# A helical minibinder against a fungal glutaredoxin

The binder covers a patch of loops and helices on a glutaredoxin domain-containing protein from Ceratocystidaceae. A tryptophan, a proline and a tyrosine offer ring surfaces there, with charged and polar side chains around them.

Target sequence: MTSATERVAELTKEPIVLFTKSWCPYCTDSKNVFKKLGYQFTVYDLDQMSDGNELQDALEQVTGQRTVPNNFIGGKSVGGNSDLQALYAKGKLAGLLEAAGAVKV

Starting binder, 83 residues: QTTAERLMKLIINLQIAFRNVIRDENSSSKSVRERSFRRFRYAAYDLEEFIDNQYFYIADKLAEALGLKPKGGSAIKKRRKRQ

The structures here are computed rather than measured, and every statement about binding is a prediction drawn from those models.

The binder's helix 2 runs across target K21, W23, P25 and Y26, with helices 1 and 3 reaching the margins. Each trial makes its replacements in the best binder so far.

## Helix 2 and the neighbouring helix 3

Trial 1 combines F50Q and I76T. Binder F50 rests against target W23, while I76, on helix 3, grazes target Y26. According to the structural model, the pair decreases binding. No reliable pose emerges, so it is only an inference that these positions prefer nonpolar side chains.

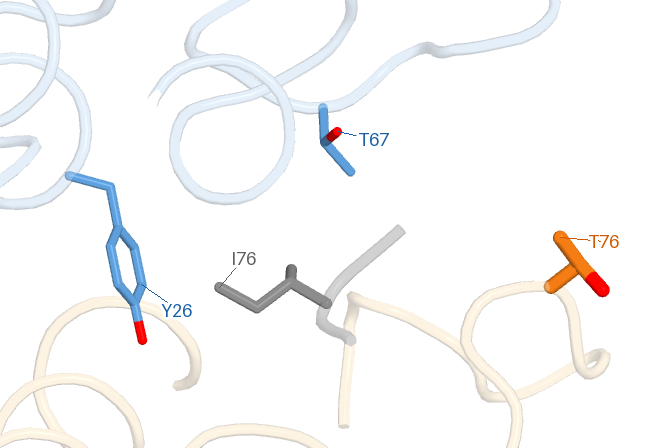
I76T near target Y26 and T67, with the variant overlaid on the earlier pose, the old side chain gray, the new one orange and target residues blue. Throughout, dashed lines are the polar contacts of just the one model drawn; the text follows the consensus of the predictions, so the two can differ.

Trial 2 makes Y42L and D60W. Binder Y42 lies against target N53 and D57 and hydrogen-bonds to the latter, while D60 hydrogen-bonds to target Y26. The mutant should bind much less avidly than the best design so far. Its placement is uncertain, but neither new side chain offers the original polar group, and either loss could matter.

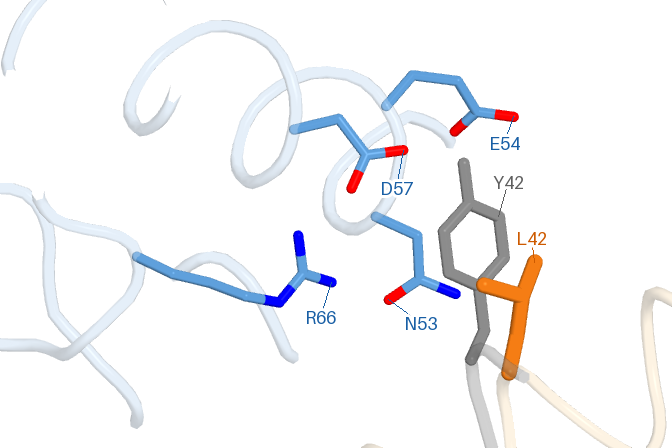
Y42L with target N53, E54, D57 and R66.

Trial 3 pairs D46Y with E49T. Both binder acids form salt bridges with target K21. D46 also hydrogen-bonds to target N53, while E49 leans on target K21 and W23 and hydrogen-bonds to target Q56. Together, the replacements are predicted to loosen binding greatly. The model finds no convincing pose, plausibly because the lysine loses both counter-charges.

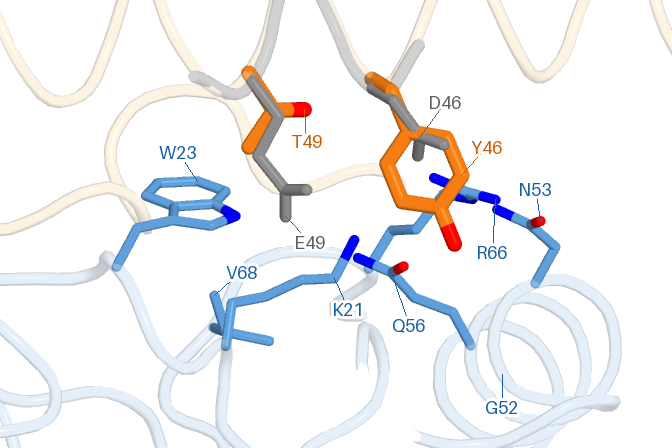
D46Y and E49T, overlaid on the earlier pose, with target K21, W23, N53 and Q56.

Trial 4 makes E49R alone, reversing the charge that meets target K21. For predicted binding, this is very harmful. There is no dependable pose to inspect, but an arginine would face the lysine with a like charge, and this trial shows that changing position 49 is enough to do the damage.

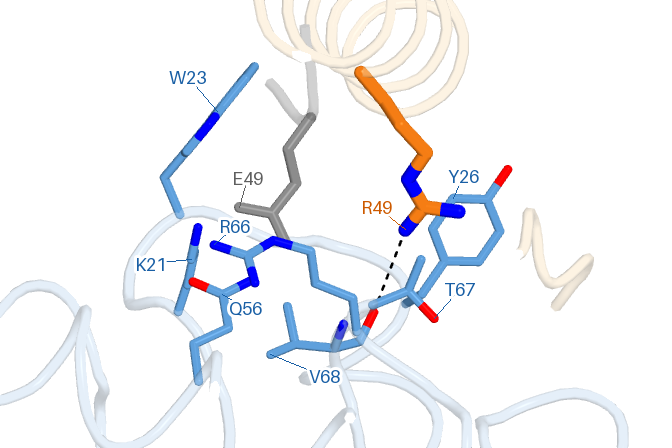
E49R with target K21, W23, Q56 and R66.

Trial 5 combines E49Y and D60I, replacing the binder's partners for target K21 and Y26. In the model, binding falls sharply, and the pose is again unresolved. A ring probably cannot stand in for the carboxylate at 49, although the change at 60 may share the blame.

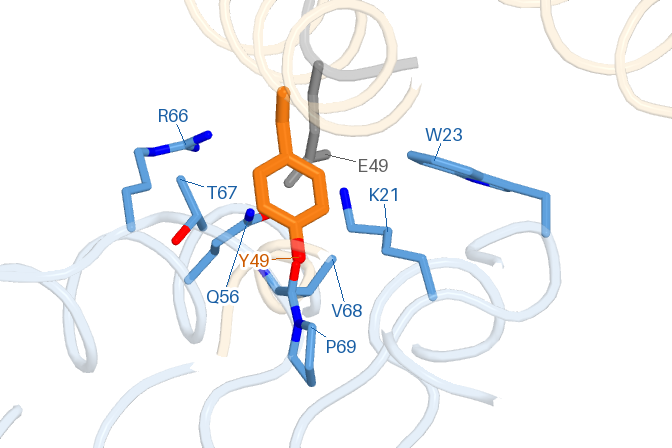
E49Y, overlaid on the earlier pose, with target K21, W23 and Q56.

Trial 6 makes K77V on helix 3, where the lysine lies along target Q65 and T67 and pairs with target D83. This mutant should bind about as well as the best design so far, and is not kept. The valine only brushes target G64 and T67, and binder Y57 loses its hydrogen bond to target D29. The lysine's salt bridge seems dispensable, perhaps because water competes well for it.

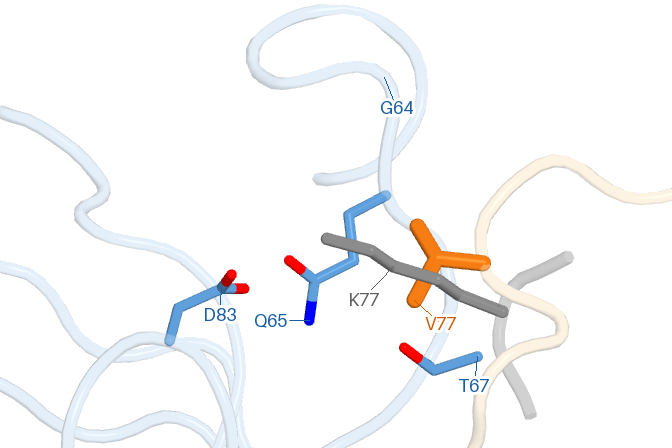
K77V with target G64, Q65, T67 and D83.

Trial 7 joins Y42I, at the contact with target N53 and D57, to E49D, at the salt bridge with target K21. Built into the binder, they loosen modelled binding severely and leave no trustworthy pose. Aspartate keeps the charge but is one carbon shorter, so reach may matter, though losing the tyrosine could also account for the result.

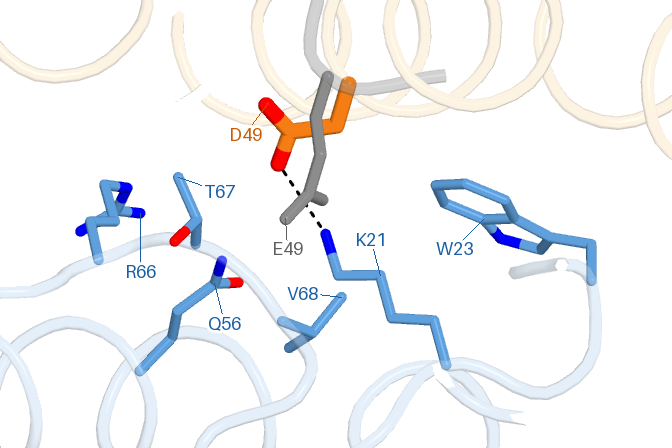
E49D with target K21, W23 and Q56.

## Around target W23 and Y26

Trial 8 makes L10Y and G73A. Binder L10, on helix 1, has no lasting contact with the target, and G73, on helix 3, skims target Y26. The pair is predicted to benefit binding, and both are carried forward. Y10 now packs against target W23 and hydrogen-bonds to it, while A73 still only skims Y26. The tyrosine's added reach is the likelier cause, but alanine may also steady its helix.

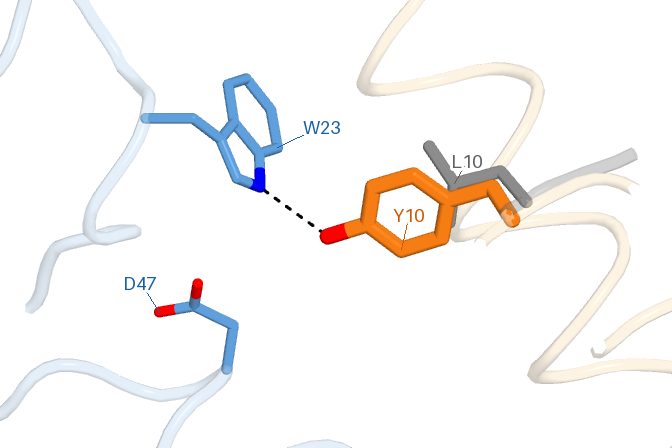
L10Y with target W23 and D47.

Trial 9 combines Y42F and F56Q. Binder Y42 holds target N53 and D57, and F56 makes a backbone hydrogen bond to target Y26. According to the model, binding decreases. F42 keeps N53 but loses D57, while Q56 keeps the backbone bond and packs against Y26. Binder Y57 also lets go of target D29. The missing hydroxyl at 42 is a plausible cost, but the replacement at 56 may contribute.

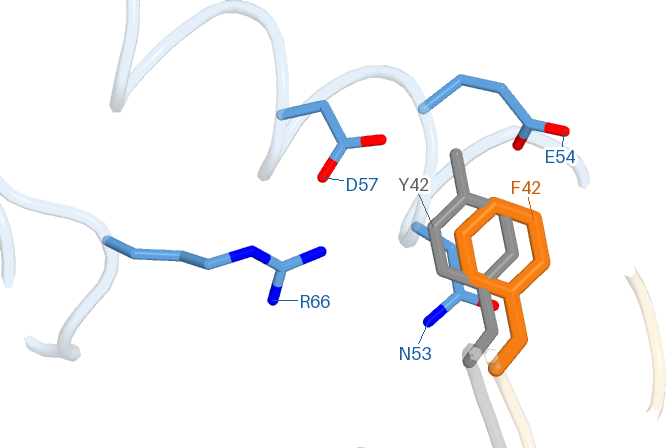
Y42F with target N53, E54, D57 and R66.

Trial 10 makes I76L, at a position with no steady target contact in the current model. The mutant should bind much as the best design so far does, so isoleucine stays. Leucine does settle against target Y26, but this additional contact apparently counts for little.

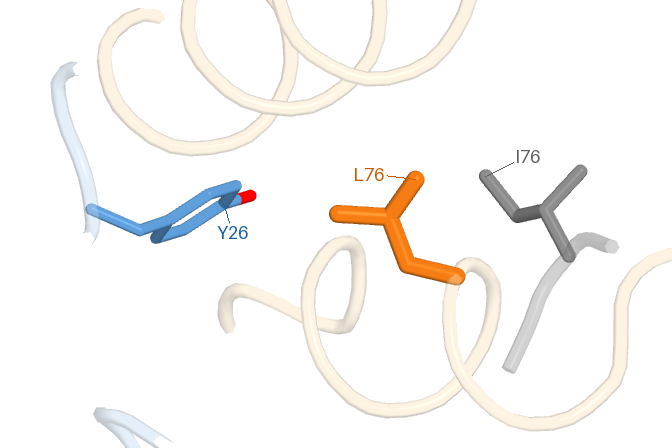
I76L beside target Y26, with the old binder overlaid on the new pose.

Trial 11 makes R6V on helix 1, where the arginine lies against target W23. The replacement tightens predicted binding and is kept. Valine packs on the same tryptophan, so the contacts alone do not explain the gain. A compact nonpolar group may cover the ring without the cost of restraining a long, charged side chain.

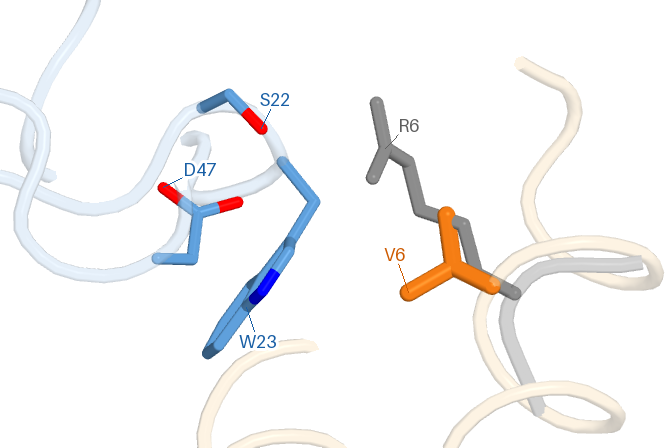
R6V with target S22, W23 and D47.

## The aromatic residues of helix 2

Trial 12 makes F56V, at the residue with the backbone hydrogen bond to target Y26. The computed effect on binding is harmful. Valine touches Y26, but that bond disappears, as do the hydrogen bonds from binder Q54 to the target W23 backbone and from binder Y57 to target Y26 and D29. The spread of losses suggests that phenylalanine helps seat this stretch of helix.

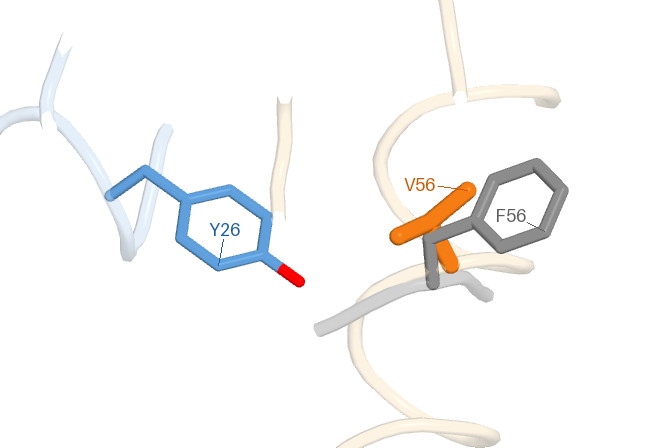
F56V beside target Y26.

Trial 13 pairs F50M with K81R. Binder F50 packs against target W23, and K81, on helix 3, just reaches target G64. In the model, binding is essentially unaffected, and neither is kept. Methionine still covers W23, while R81 finds no steady partner. Read alongside the glutamine in trial 1, this suggests that position 50 needs nonpolar bulk more than a ring.

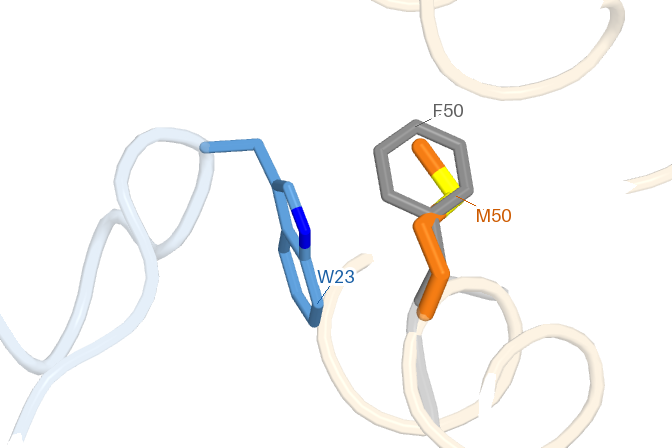
F50M beside target W23.

Trial 14 makes Y57V. The binder's tyrosine spreads over target P25, Y26 and D29, with a backbone hydrogen bond to Y26 and another hydrogen bond to D29. The mutant should bind less avidly than the best design so far. Valine still packs on P25 and Y26 but loses D29 and both bonds. Binder Q54 also loses its bond to target W23, though E49 gains packing on target K21. Valine is probably too short to span the site.

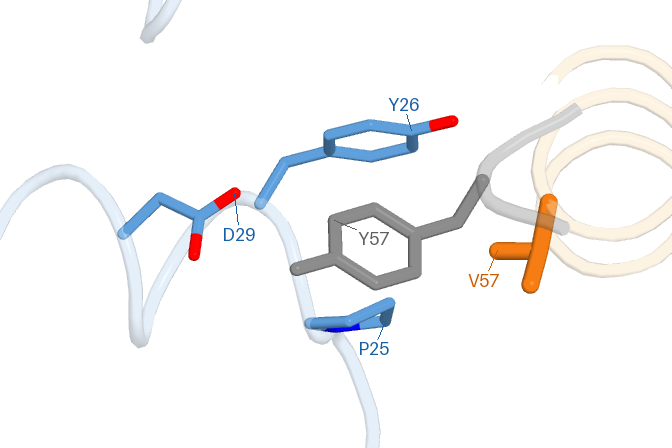
Y57V with target P25, Y26 and D29.

Trial 15 combines Y57A, at that same contact with target P25, Y26 and D29, and D60E, at the hydrogen bond to Y26. Together they are expected to loosen binding greatly. Neither new residue holds a steady contact, and binder F56 loses its backbone bond to target Y26. Alanine presumably gives up the packing that valine retained, while the longer acid may also be poorly placed.

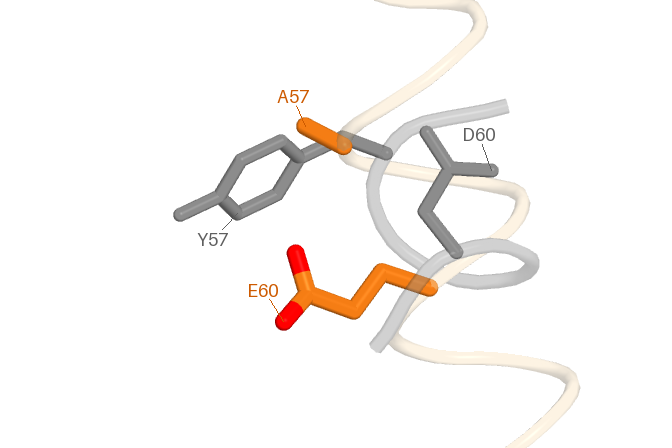
Y57A and D60E, with the old binder overlaid on the new pose and no target residue near enough to draw.

## The margins of the interface

Trial 16 makes Y45D and S74A. Binder Y45, on helix 2, now only grazes target R66, and S74, on helix 3, has no regular partner. For predicted binding, the pair is beneficial, and both are carried forward. D45 forms a salt bridge with R66, while A74 makes no steady contact. Charge pairing is the natural explanation, although an effect of alanine on the helix cannot be excluded.

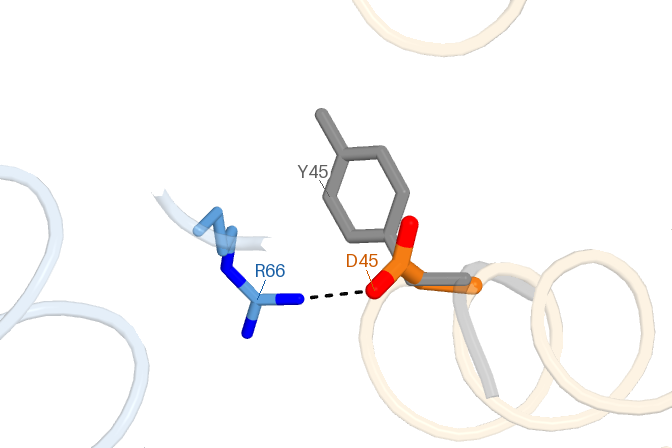
Y45D beside target R66.

Trial 17 combines Y10A and D45E. Binder Y10 packs on and hydrogen-bonds to target W23, and D45 pairs with target R66. According to the model, binding decreases. E45 keeps the salt bridge, whereas A10 no longer reaches W23. That points toward the lost tyrosine, in agreement with trial 8, though neither trial changes it alone.

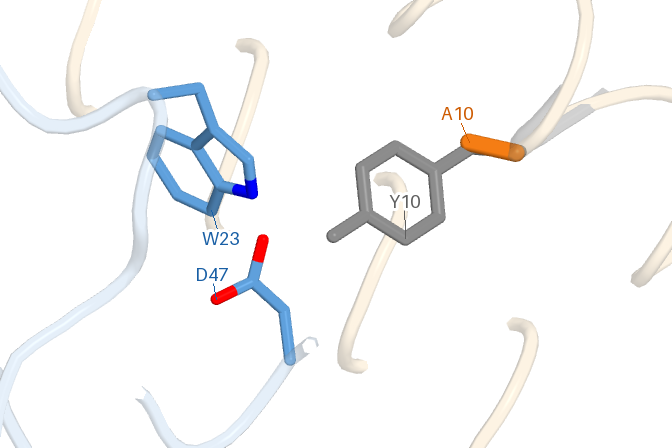
Y10A with target W23 and D47.

Trial 18 makes I22V on helix 1 and K77R on helix 3, where neither old residue now has a steady target contact. The mutant should bind about as the best design so far does, and is not kept. V22 gains no contact, while R77 forms a salt bridge with target D83. As in trial 6, pairing with that aspartate seems to matter little.

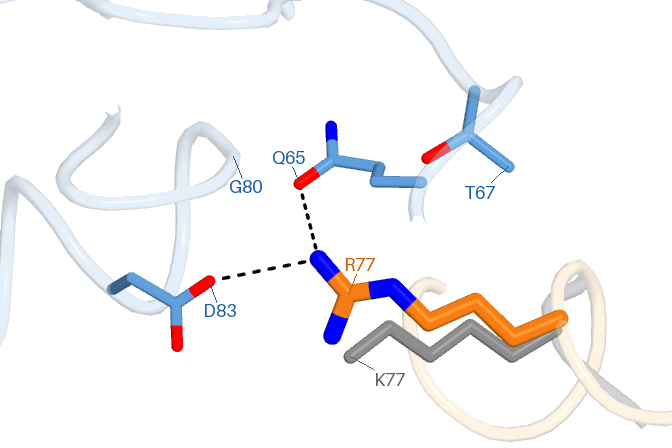
K77R with target Q65, T67, G80 and D83.

## What this target wants

The best design overall comes from trial 16 and carries R6V, L10Y, Y45D, G73A and S74A. It is predicted to bind far better than the start, with a confidently modelled interface.

Final binder: QTTAEVLMKYIINLQIAFRNVIRDENSSSKSVRERSFRRFRYAADDLEEFIDNQYFYIADKLAEALGLKPKGAAAIKKRRKRQ

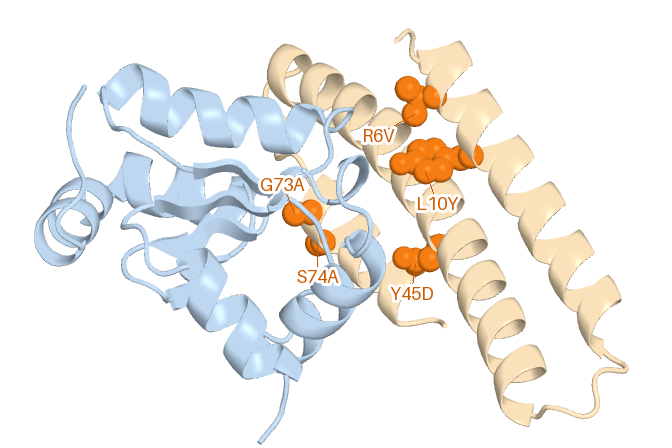
The final complex, with the target pale blue, the binder pale orange and side chains that differ from the start as orange spheres.

The predictions favor surrounding target W23 with nonpolar surface: valine at binder position 6, tyrosine at 10, and phenylalanine or methionine at 50. Around target P25, Y26 and D29, they favor the large rings of binder F56 and Y57, since valine at either position lowers predicted binding.

On the polar side, they favor glutamate at binder 49, facing target K21, and an acid at 45, facing target R66. Binder Y42, D46 and D60 also look worth keeping for their bonds to target D57, K21 and Y26 respectively, although each is changed only in combination. The final model adds salt bridges from binder R39 to target E54 and from binder K61 to target D29, and leaves binder R80 near the like charge of target R66, all untested.

Helix 3 appears more tolerant, with little predicted gain from extra contacts at 76 or 77. What the predictions argue against is a positive charge facing target K21, shrinking the aromatic residues around target W23 and Y26, and stripping the polar groups that anchor helix 2.